# Editing an antibody Fv against RnfH

The starting design was an antibody Fv that sat across strands and loops of Azotobacter vinelandii protein RnfH, with VH supplying most of the interface. The structures and binding effects described here were all computed, not measured.

Target: MRVSVVYADPAKPLQLSCKVEDGCSVEQAIQQSGVLRCCPDIDLKKQKVGVFGKFVKLDSPLKDGDRIEIYQRVTRVDDDDDDDDD

Starting design: VH: EVQLVQSGAEVKKPGESLKISCKGSGYTSLINFVGWVRQMPGKGLEWMGMILLYFSQQRYSPSFQGQVTISADKSITTAYLQWSSLKASDTAMYYCARIYISNNRNYVDPWGQGTLVTVSS VL: DIVMTQTPLSSPVTLGQPASISCRSSQSLLDVDGDFELSWLQQRPGQPPRLLIYKASKRASGVPDRFSGSGAGTDFTLKISRVEAEDVGVYYCMQDVENPDTFGGGTKVEIK

Predicted complex (target, then binder):
Amino acid sequence: MRVSVVYADPAKPLQLSCKVEDGCSVEQAIQQSGVLRCCPDIDLKKQKVGVFGKFVKLDSPLKDGDRIEIYQRVTRVDDDDDDDDD
Amino acid sequence: EVQLVQSGAEVKKPGESLKISCKGSGYTSLINFVGWVRQMPGKGLEWMGMILLYFSQQRYSPSFQGQVTISADKSITTAYLQWSSLKASDTAMYYCARIYISNNRNYVDPWGQGTLVTVSS
Amino acid sequence: DIVMTQTPLSSPVTLGQPASISCRSSQSLLDVDGDFELSWLQQRPGQPPRLLIYKASKRASGVPDRFSGSGAGTDFTLKISRVEAEDVGVYYCMQDVENPDTFGGGTKVEIK
């Protein structure tokens, strides 16, 4: 099956497509896409991911045509959720 | 500050085509979804679908799949809602809204001012 | 589709008194990270909707602290501690935990 991964680095937006095994997990598809090599600042332990604008777990199974989004961590003023103790 | 400005009100006849627009400004991220919402006269809000603006990737609500086309032009940060053949039952106010998603935030803000579409003989 | 049910349909309130609006979902709004993806919107007469509350209890920027959200699972509440004349309008709950996004039917708040 074919899936895609998007990551919107403000300096370089990225969309990668890859062919994966049926029932592939979100994390496996992210790894196979090569996005982690292109964007070494991505830390899947600290960044949420989604499919079509809804949060998913890294072990969630994918369907053909799914588009994975890697969201940015926001540490803006008035945000006290920047605890990194995972 | 993100702002959404919609195209002006439309008066149409059944069977005519229509494309209305939602122009965004002030985006600081490329992960911006634009959602479209219908409000029929005197009724509540109905989710029609959304589009990931920069990548032109849309998802429709099942009841609107095949009824409308959602599209985008990333070069002018504009989303579109389009009918190939209007019906009188398409008479409504149409809103666009930005869906913002990050690690700590998931919300629908801001909203456009609305586009009134009137379809009558 | 997740069905969102609001009560009451209409809430006439004396100026300066509290108002409470209920939203019930047909299934849990808990996301994979343990947050409830429930928003409250305000639509004043003749205006577009405006975000008040997201993630069940977080106030949007610029929203007065007389607005508060609470709840978990399938049951959520919007409270206005002291209703002002500018609070007249229709209030909607909205879920975005799964596609498609869905709205409650709305609650009209009015001054009696």
């Amino acid at each position: 099956m074919r899936v895609s991964v998007v990551y919107a680095d403000p300096a370089k937006p990225l969309q990668l497509s890859c062919k994966v095994e049926d029932g592939c997990s979100v994390e496996q598809a992210i790894q196979q896409s090569g996005v982690l090599r292109c964007c070494p600042d991505i830390d899947l332990k600290k960044q949420k991911v989604g499919v079509f604008g809804k949060f998913v777990k890294l072990d969630s199974p994918l369907k053909d045509g799914d588009r994975i989004e890697i969201y940015q961590r926001v540490t803006r003023v008035d945000d006290d959720d920047d605890d990194d103790d995972d | 500050e993100v702002q959404l400005v919609q195209s002006g009100a439309e008066v149409k006849k059944p069977g005519e085509s229509l494309k209305i627009s939602c122009k965004g400004s002030g985006y600081t991220s490329l992960i911006n979804f634009v959602g479209w919402v219908r409000q029929m006269p005197g009724k509540g809000l109905e989710w029609m679908g959304m589009i990931l603006l920069y990548f032109s990737q849309q998802r429709y609500s099942p009841s609107f799949q095949g009824q409308v086309t959602i599209s985008a032009d990333k070069s002018i940060t504009t989303a579109y809602l389009q009918w190939s053949s209007l019906k009188a039952s398409d008479t409504a106010m149409y809103y666009c809204a930005r869906i913002y998603i990050s690690n700590n935030r998931n919300y629908v803000d801001p909203w456009g001012q609305g586009t009134l579409v009137t379809v009558s003989s | 589709d997740i069905v969102m049910t609001q009560t009451p349909l209409s809430s006439p309130v004396t100026l300066g008194q509290p108002a409470s609006i209920s939203c019930r979902s047909s299934q849990s709004l808990l996301d994979v990270d343990g947050d409830f993806e429930l928003s409250w919107l305000q639509q004043r007469p003749g205006q577009p909707p405006r975000l008040l509350i997201y993630k069940a209890s977080k106030r949007a920027s610029g929203v007065p602290d007389r607005f508060s959200g609470s709840g978990a699972g399938t049951d959520f509440t919007l409270k206005i501690s002291r209703v002002e004349a500018e609070d007249v309008g229709v209030y909607y709950c909205m879920q975005d935990v799964e596609n498609p996004d869905t709205f409650g039917g709305g609650t009209k708040v009015e001054i009696k």

Numbering is sequential along each chain. Binder residues are marked VH or VL, and all others belong to the target.

VH Leu30, Ile31 and Phe55 covered a largely apolar patch around target Val6, Ala8 and Pro13. In CDR-H3, VH Ile101 lay against target Gly53, Phe55 and Tyr71, while VH Asn103 hydrogen-bonded to the target backbone. VL Asp33 and Asp101 paired with target Lys48 and Lys54, respectively.

## Trial 1: VH F55N, VH S102V, VL D96Q

The predicted verdict on these edits was that binding worsened. Originally, VH Phe55 touched target Val6, Leu14 and Gln15, VH Ser102 touched Val74, and the VL Asp96 backbone bonded to Lys54. The variant could not be placed reliably, so there were no new contacts to explain the loss.

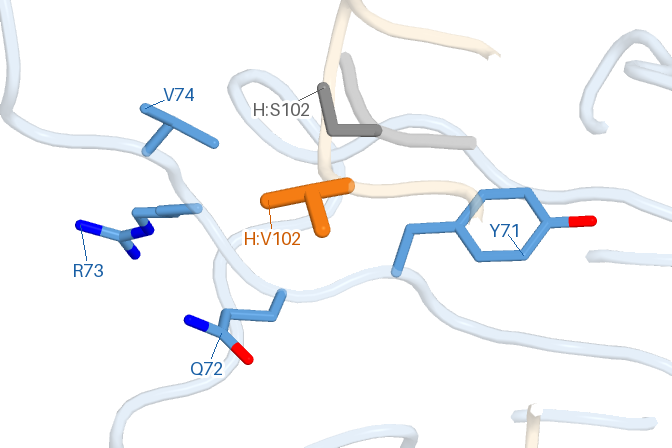
VH S102V near target Tyr71 to Val74, with the old side chain gray, the new one orange and target residues blue. Throughout, dashed lines are the polar contacts of just the one model drawn; the discussion ignores those that don't recur across predictions.

## Trial 2: VH I31W, VH Y100W, VH N103L

This variant matched the starting design in modelled binding. VH Trp31 spread across target residues 6–8 and 69–72, and VH Trp100 bonded to the Asp79 backbone. VH Leu103, lacking an amide, gave up most of that position's hydrogen bonds, so gains and losses may have cancelled.

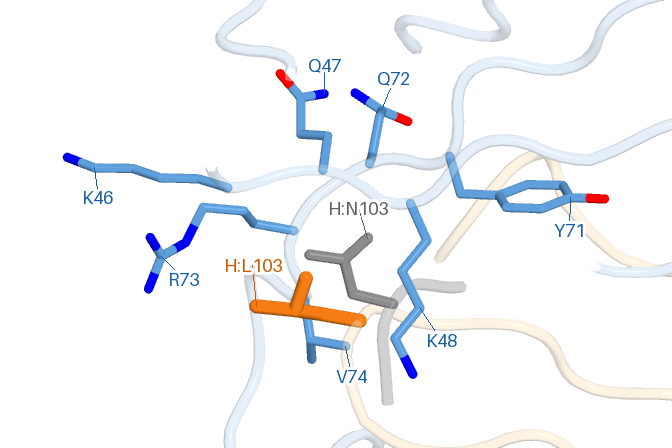
VH N103L among target Lys46, Lys48, Gln72 and Arg73.

## Trial 3: VH N104E, VL E98Q

For this pair, expected binding was on par with the start. VH Glu104 traded a hydrogen bond to the Val74 backbone for a salt bridge with Arg76, but also approached Asp85, whose charge may have offset the benefit. VL residue 98 only grazed Lys54 in either form.

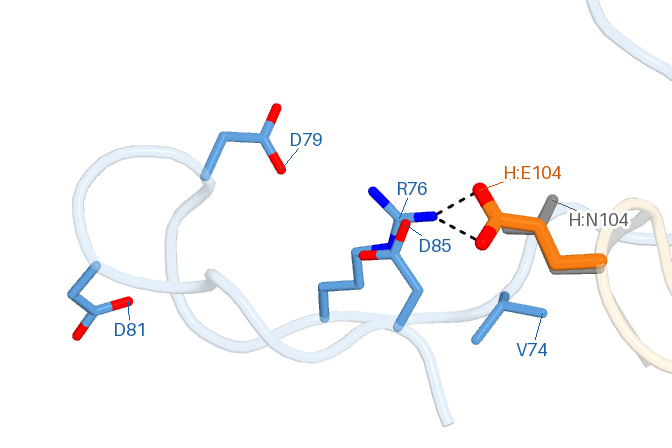
VH N104E with target Val74, Arg76 and Asp85.

## Trial 4: VH L30R, VL D35Y, VL D96E

I'd call these edits neutral for predicted binding. VH Arg30 left Ala8, kept Pro13 and bonded to the Pro10 backbone. VL Tyr35 stayed peripheral, while VL Glu96 lost the backbone hydrogen bond to Lys54. None of the three was kept.

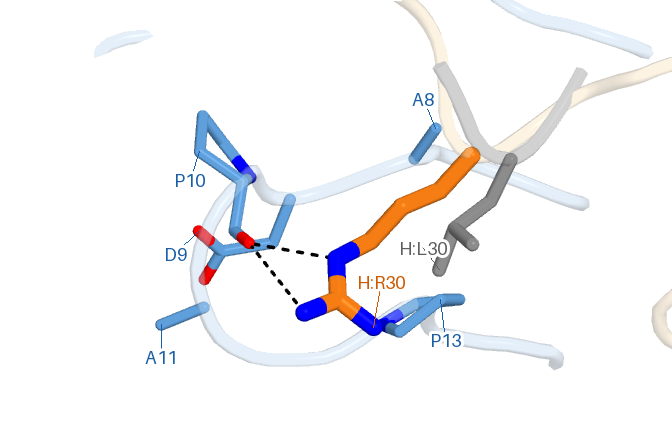
VH L30R beside target Ala8, Pro10 and Pro13.

## Trial 5: VH Q57N, VH N103Q, VL D101Q

The computed binding call was no change. VH Asn57 stayed against Arg67, adding a backbone hydrogen bond, and VH Gln103 bonded to Arg73 but no longer to Gln72. VL Gln101 surrendered the Lys54 salt bridge, suggesting that this pairing was either dispensable or compensated.

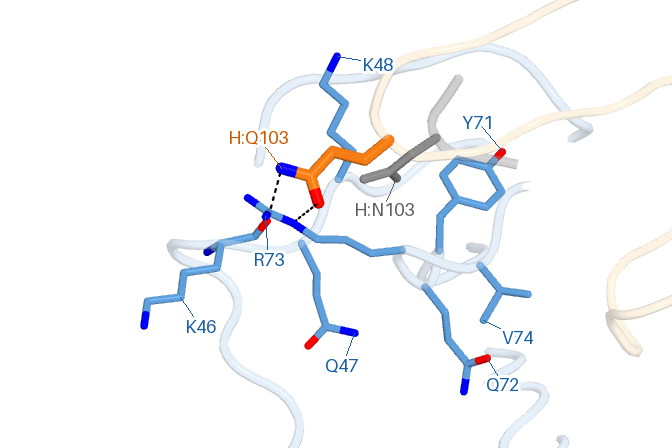
VH N103Q with target Lys46, Lys48, Gln72 and Arg73.

## Trial 6: VH L30Y, VL D33Q

Predicted binding improved, and this became the best design so far. VH Tyr30 kept leucine's partners, Ala8 and Pro13. VL Gln33 lost the salt bridge to Lys48 but still lay against it and reached target Phe55, while VL Lys55 no longer sat close to Lys48. Added packing or eased repulsion may have helped, though neither edit was tested alone.

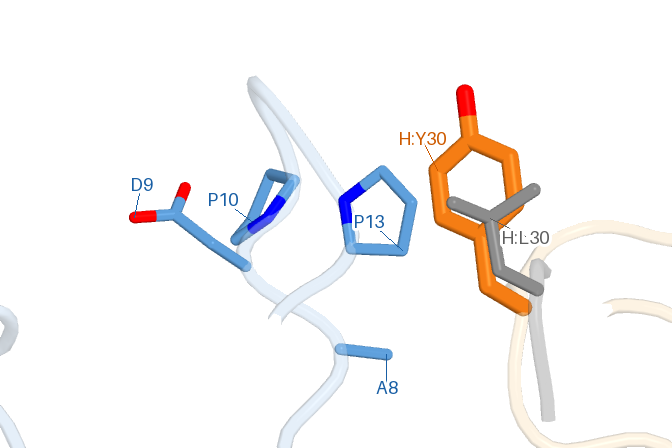
VH L30Y beside target Ala8, Pro10 and Pro13.

## Trial 7: VH N103S, VH N104D, VL E98Q

This variant slightly outperformed the best design so far in modelled binding, and all three edits were carried forward. VH Ser103 lost asparagine's bond to Lys46 but bonded to the backbone of Lys48, Tyr71 and Gln72; a small hydroxyl plausibly suited that space. VH residue 104, by then scarcely engaged, reached the Val74 backbone as aspartate. VL Gln98 remained marginal.

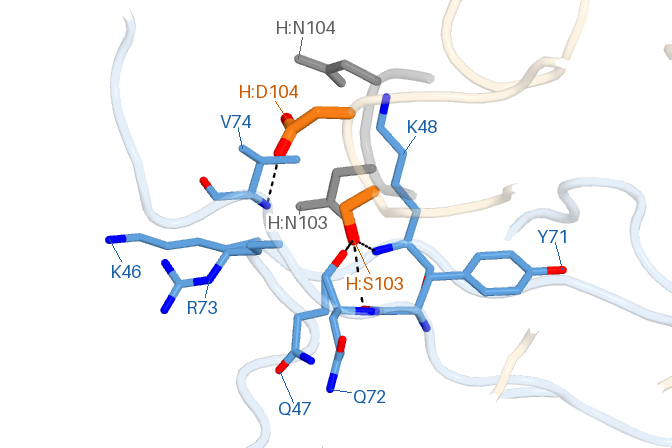
VH N103S and N104D with target Lys48 and Tyr71 to Val74.

## Trial 8: VH F55S, VL Q33S

Expected binding was level with the best design so far, which stood. VH Ser55 exchanged the ring's contacts with Val6, Leu14 and Gln15 for a hydrogen bond to Arg67. VL Ser33 left target Phe55 and hydrogen-bonded to Lys48. The Fv also moved, so polar gains may have balanced lost packing in a different seating.

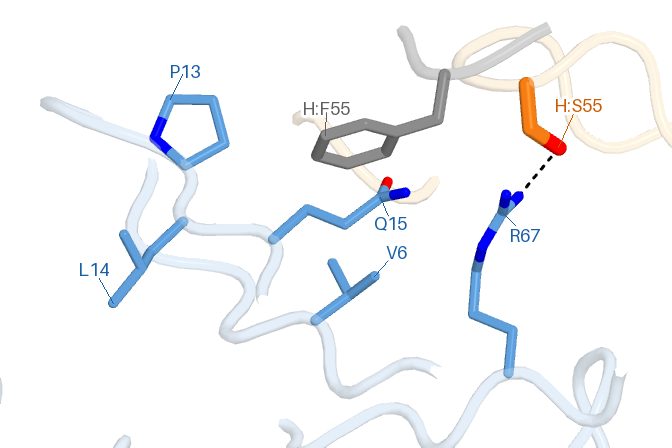
VH F55S near target Val6, Leu14, Gln15 and Arg67.

## Trial 9: VH Y30L, VH Q57E, VL Q33S

I'd call this set a predicted winner, and it became the best design so far. VH Glu57 replaced hydrogen bonds to Gln15 and Arg67 with an Arg67 salt bridge and contact with Phe52. VL Ser33 again bonded to Lys48, and the restored VH Leu30 touched Val6 and Pro13, releasing Ala8 and Pro10. Better pairing with two basic residues is a plausible reason, but the credit cannot be divided.

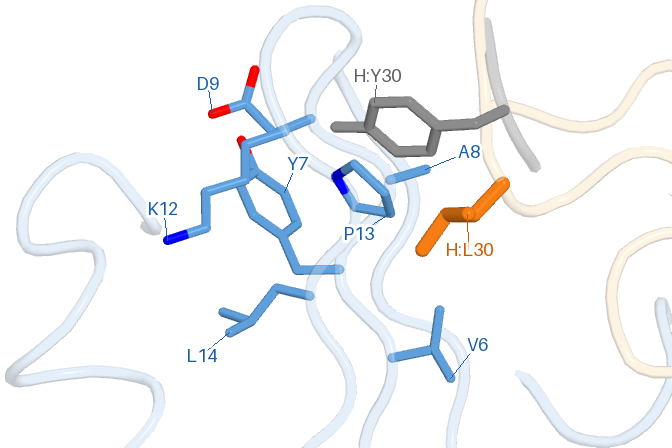
VH Y30L beside target Val6, Ala8 and Pro13.

## Trial 10: VH L52A, VL D96F

The computed call for this pair was unchanged binding. VH residue 52 only brushed Phe52 and Arg67, whether leucine or alanine. VL Phe96 removed the salt bridge that aspartate had by then formed with Lys54, but VL Asn99 gained a hydrogen bond to that lysine, perhaps compensating.

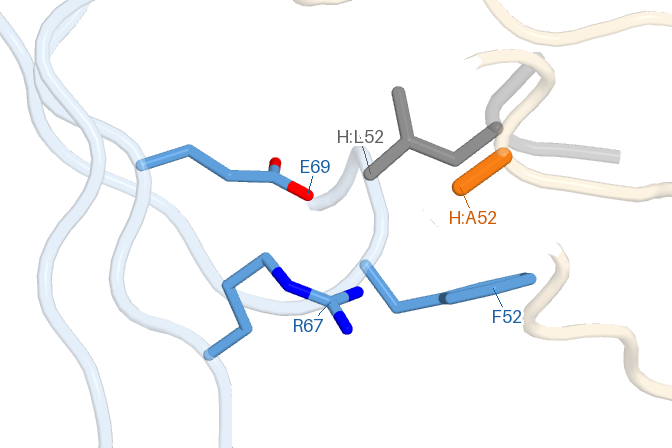
VH L52A near target Phe52, Arg67 and Glu69.

## Trial 11: VH Y54D, VL V32P

Here the verdict was weaker predicted binding. VH residue 54 had no persistent contact before or after, and VL Pro32 kept valine's partners, target Phe55, Val56 and Lys57. Those contacts did not explain the loss. Elsewhere, VH Ser103 lost a hydrogen bond to Lys48 and VH Asp104 its packing against Val74, hinting at an indirect effect.

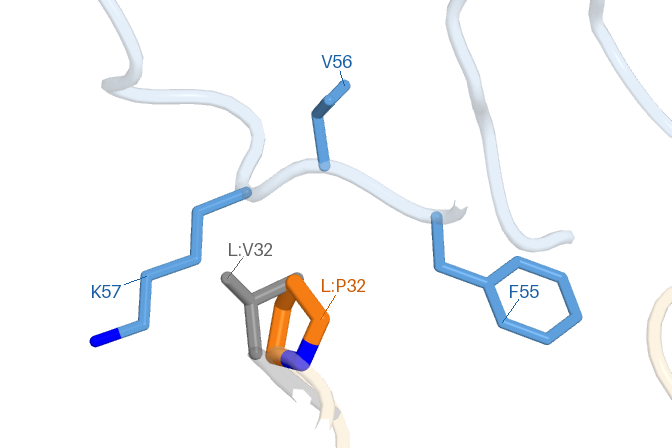
VL V32P against target Phe55, Val56 and Lys57.

## Trial 12: VH L52N, VH D104E

The binder carrying these edits equalled the best design so far in modelled binding. VH Asn52 remained marginal. The longer VH Glu104 kept the bond to the Val74 backbone and added an Arg73 salt bridge, but packing lost elsewhere, including VH Leu30 against Val6, may have offset it.

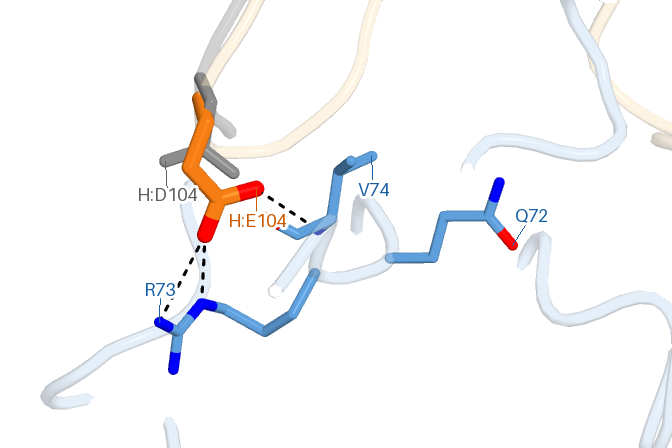
VH D104E with target Gln72, Arg73 and Val74.

## Trial 13: VH L30I, VH M50L, VH E57Y

Binding was expected to be far weaker than for the best design so far. VH Tyr57 replaced the Arg67 salt bridge with packing and a bond to its backbone. VH Leu50 largely withdrew from Phe52, and VH Ile30 swapped Val6 for Ala8. The Fv shifted, perhaps because a bulky ring and two altered aliphatic shapes could not fit the earlier arrangement together.

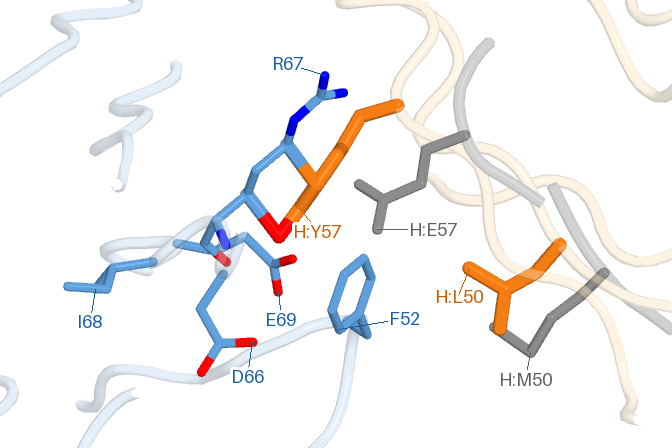
VH E57Y and M50L near target Phe52, Arg67 and Glu69.

## Trial 14: VH T28I, VH F55S, VL D96V

I'd rate this combination neutral in the prediction. VH Ile28 lost a glancing contact with Pro10, VH Ser55 abandoned the ring's packing, and VL Val96 held Lys54 through a backbone hydrogen bond instead of a salt bridge. The Fv resettled with new contacts and without the VH Glu57 bridge to Arg67, so that bridge did not appear indispensable.

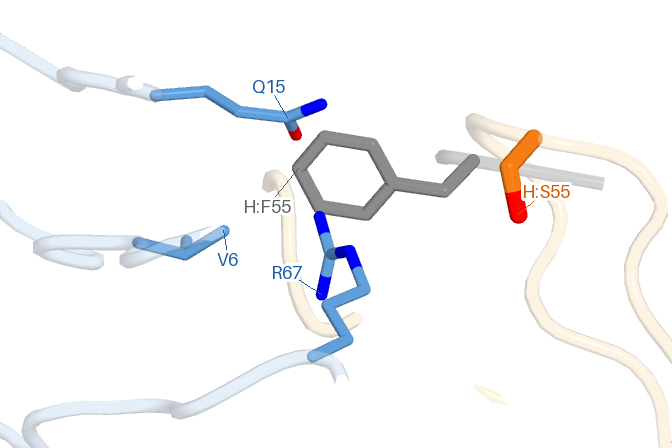
VH F55S near target Val6, Gln15 and Arg67.

## Trial 15: VH T28M, VH R105L

The call on computed binding was no change. VH Met28 found no lasting partner where threonine had skimmed Pro10. VH Leu105 lay against Thr75 and Arg76 rather than Val74, and VH Asp104 also let go of Val74. This edge of the interface seemed to accept alternative arrangements.

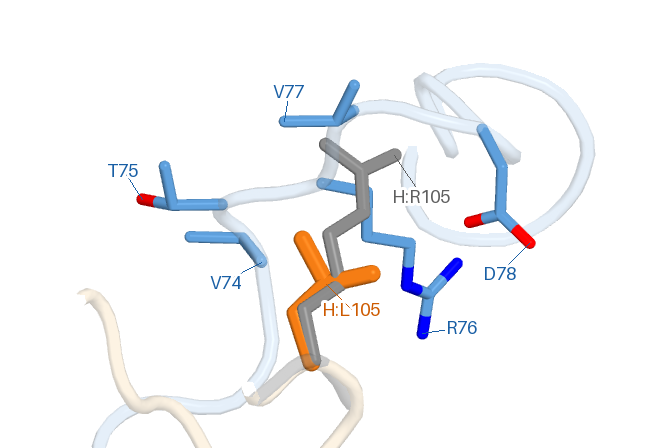
VH R105L beside target Val74, Thr75 and Arg76.

## Trial 16: VH L52W, VH I101Y, VH R105M

Predicted binding worsened greatly with these edits. VH Trp52 turned a marginal position into contact with Val6, Arg67 and Glu69, while VH Leu30 and VH Ile31 both lost Val6. VH Tyr101 gained hydrogen bonds to Gly53 and Lys54 but lost target Phe55, and VH Met105 moved from Val74 to Val77. The two large rings may have displaced better packing, although no edit was isolated.

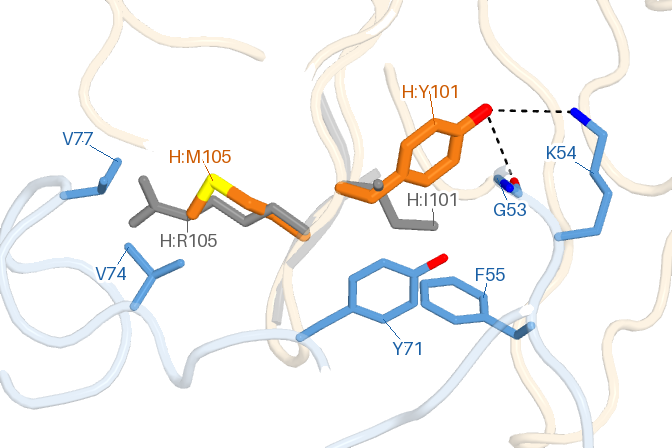
VH I101Y and R105M with target Gly53, Phe55, Tyr71, Val74 and Val77.

## The final design and what RnfH wants

The best design overall came from trial 9, with predicted binding far better than the start. It carried VH Q57E, N103S and N104D, plus VL D33S and E98Q, with VH position 30 back at leucine.

Final design: VH: EVQLVQSGAEVKKPGESLKISCKGSGYTSLINFVGWVRQMPGKGLEWMGMILLYFSEQRYSPSFQGQVTISADKSITTAYLQWSSLKASDTAMYYCARIYISSDRNYVDPWGQGTLVTVSS VL: DIVMTQTPLSSPVTLGQPASISCRSSQSLLDVSGDFELSWLQQRPGQPPRLLIYKASKRASGVPDRFSGSGAGTDFTLKISRVEAEDVGVYYCMQDVQNPDTFGGGTKVEIK

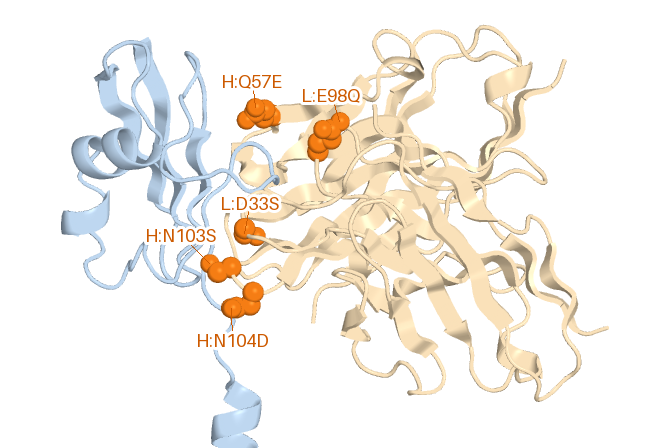
The final complex, with the target pale blue, the binder pale orange and side chains that differ from the start as orange spheres.

The predictions favored an apolar footing of moderate bulk: VH Leu30 and Ile31 over target Val6, Ala8 and Pro13, VH Phe33 and Met50 against target Phe52, and VH Ile101 and VL Val32 against target Phe55.

Around it, they favored a small hydrogen-bonding side chain at VH 103 for the backbone of Lys48, Tyr71 and Gln72, and a neutral polar one at VL 33 beside Lys48. Acids suited VH 57 opposite Arg67 and VH 104 beside Val74. VL Asp35 paired with Lys48, and VL Asp96 and VL Asp101 with Lys54, although individual salt bridges, like the VH Phe55 ring, could be traded without evident cost.

The predictions argued most strongly against combinations placing large aromatics at VH 52 and 101, or at VH 57, and also against the sets containing VL V32P or VH F55N. Because edits always came in groups, these preferences are inferences about combinations rather than rules for single residues.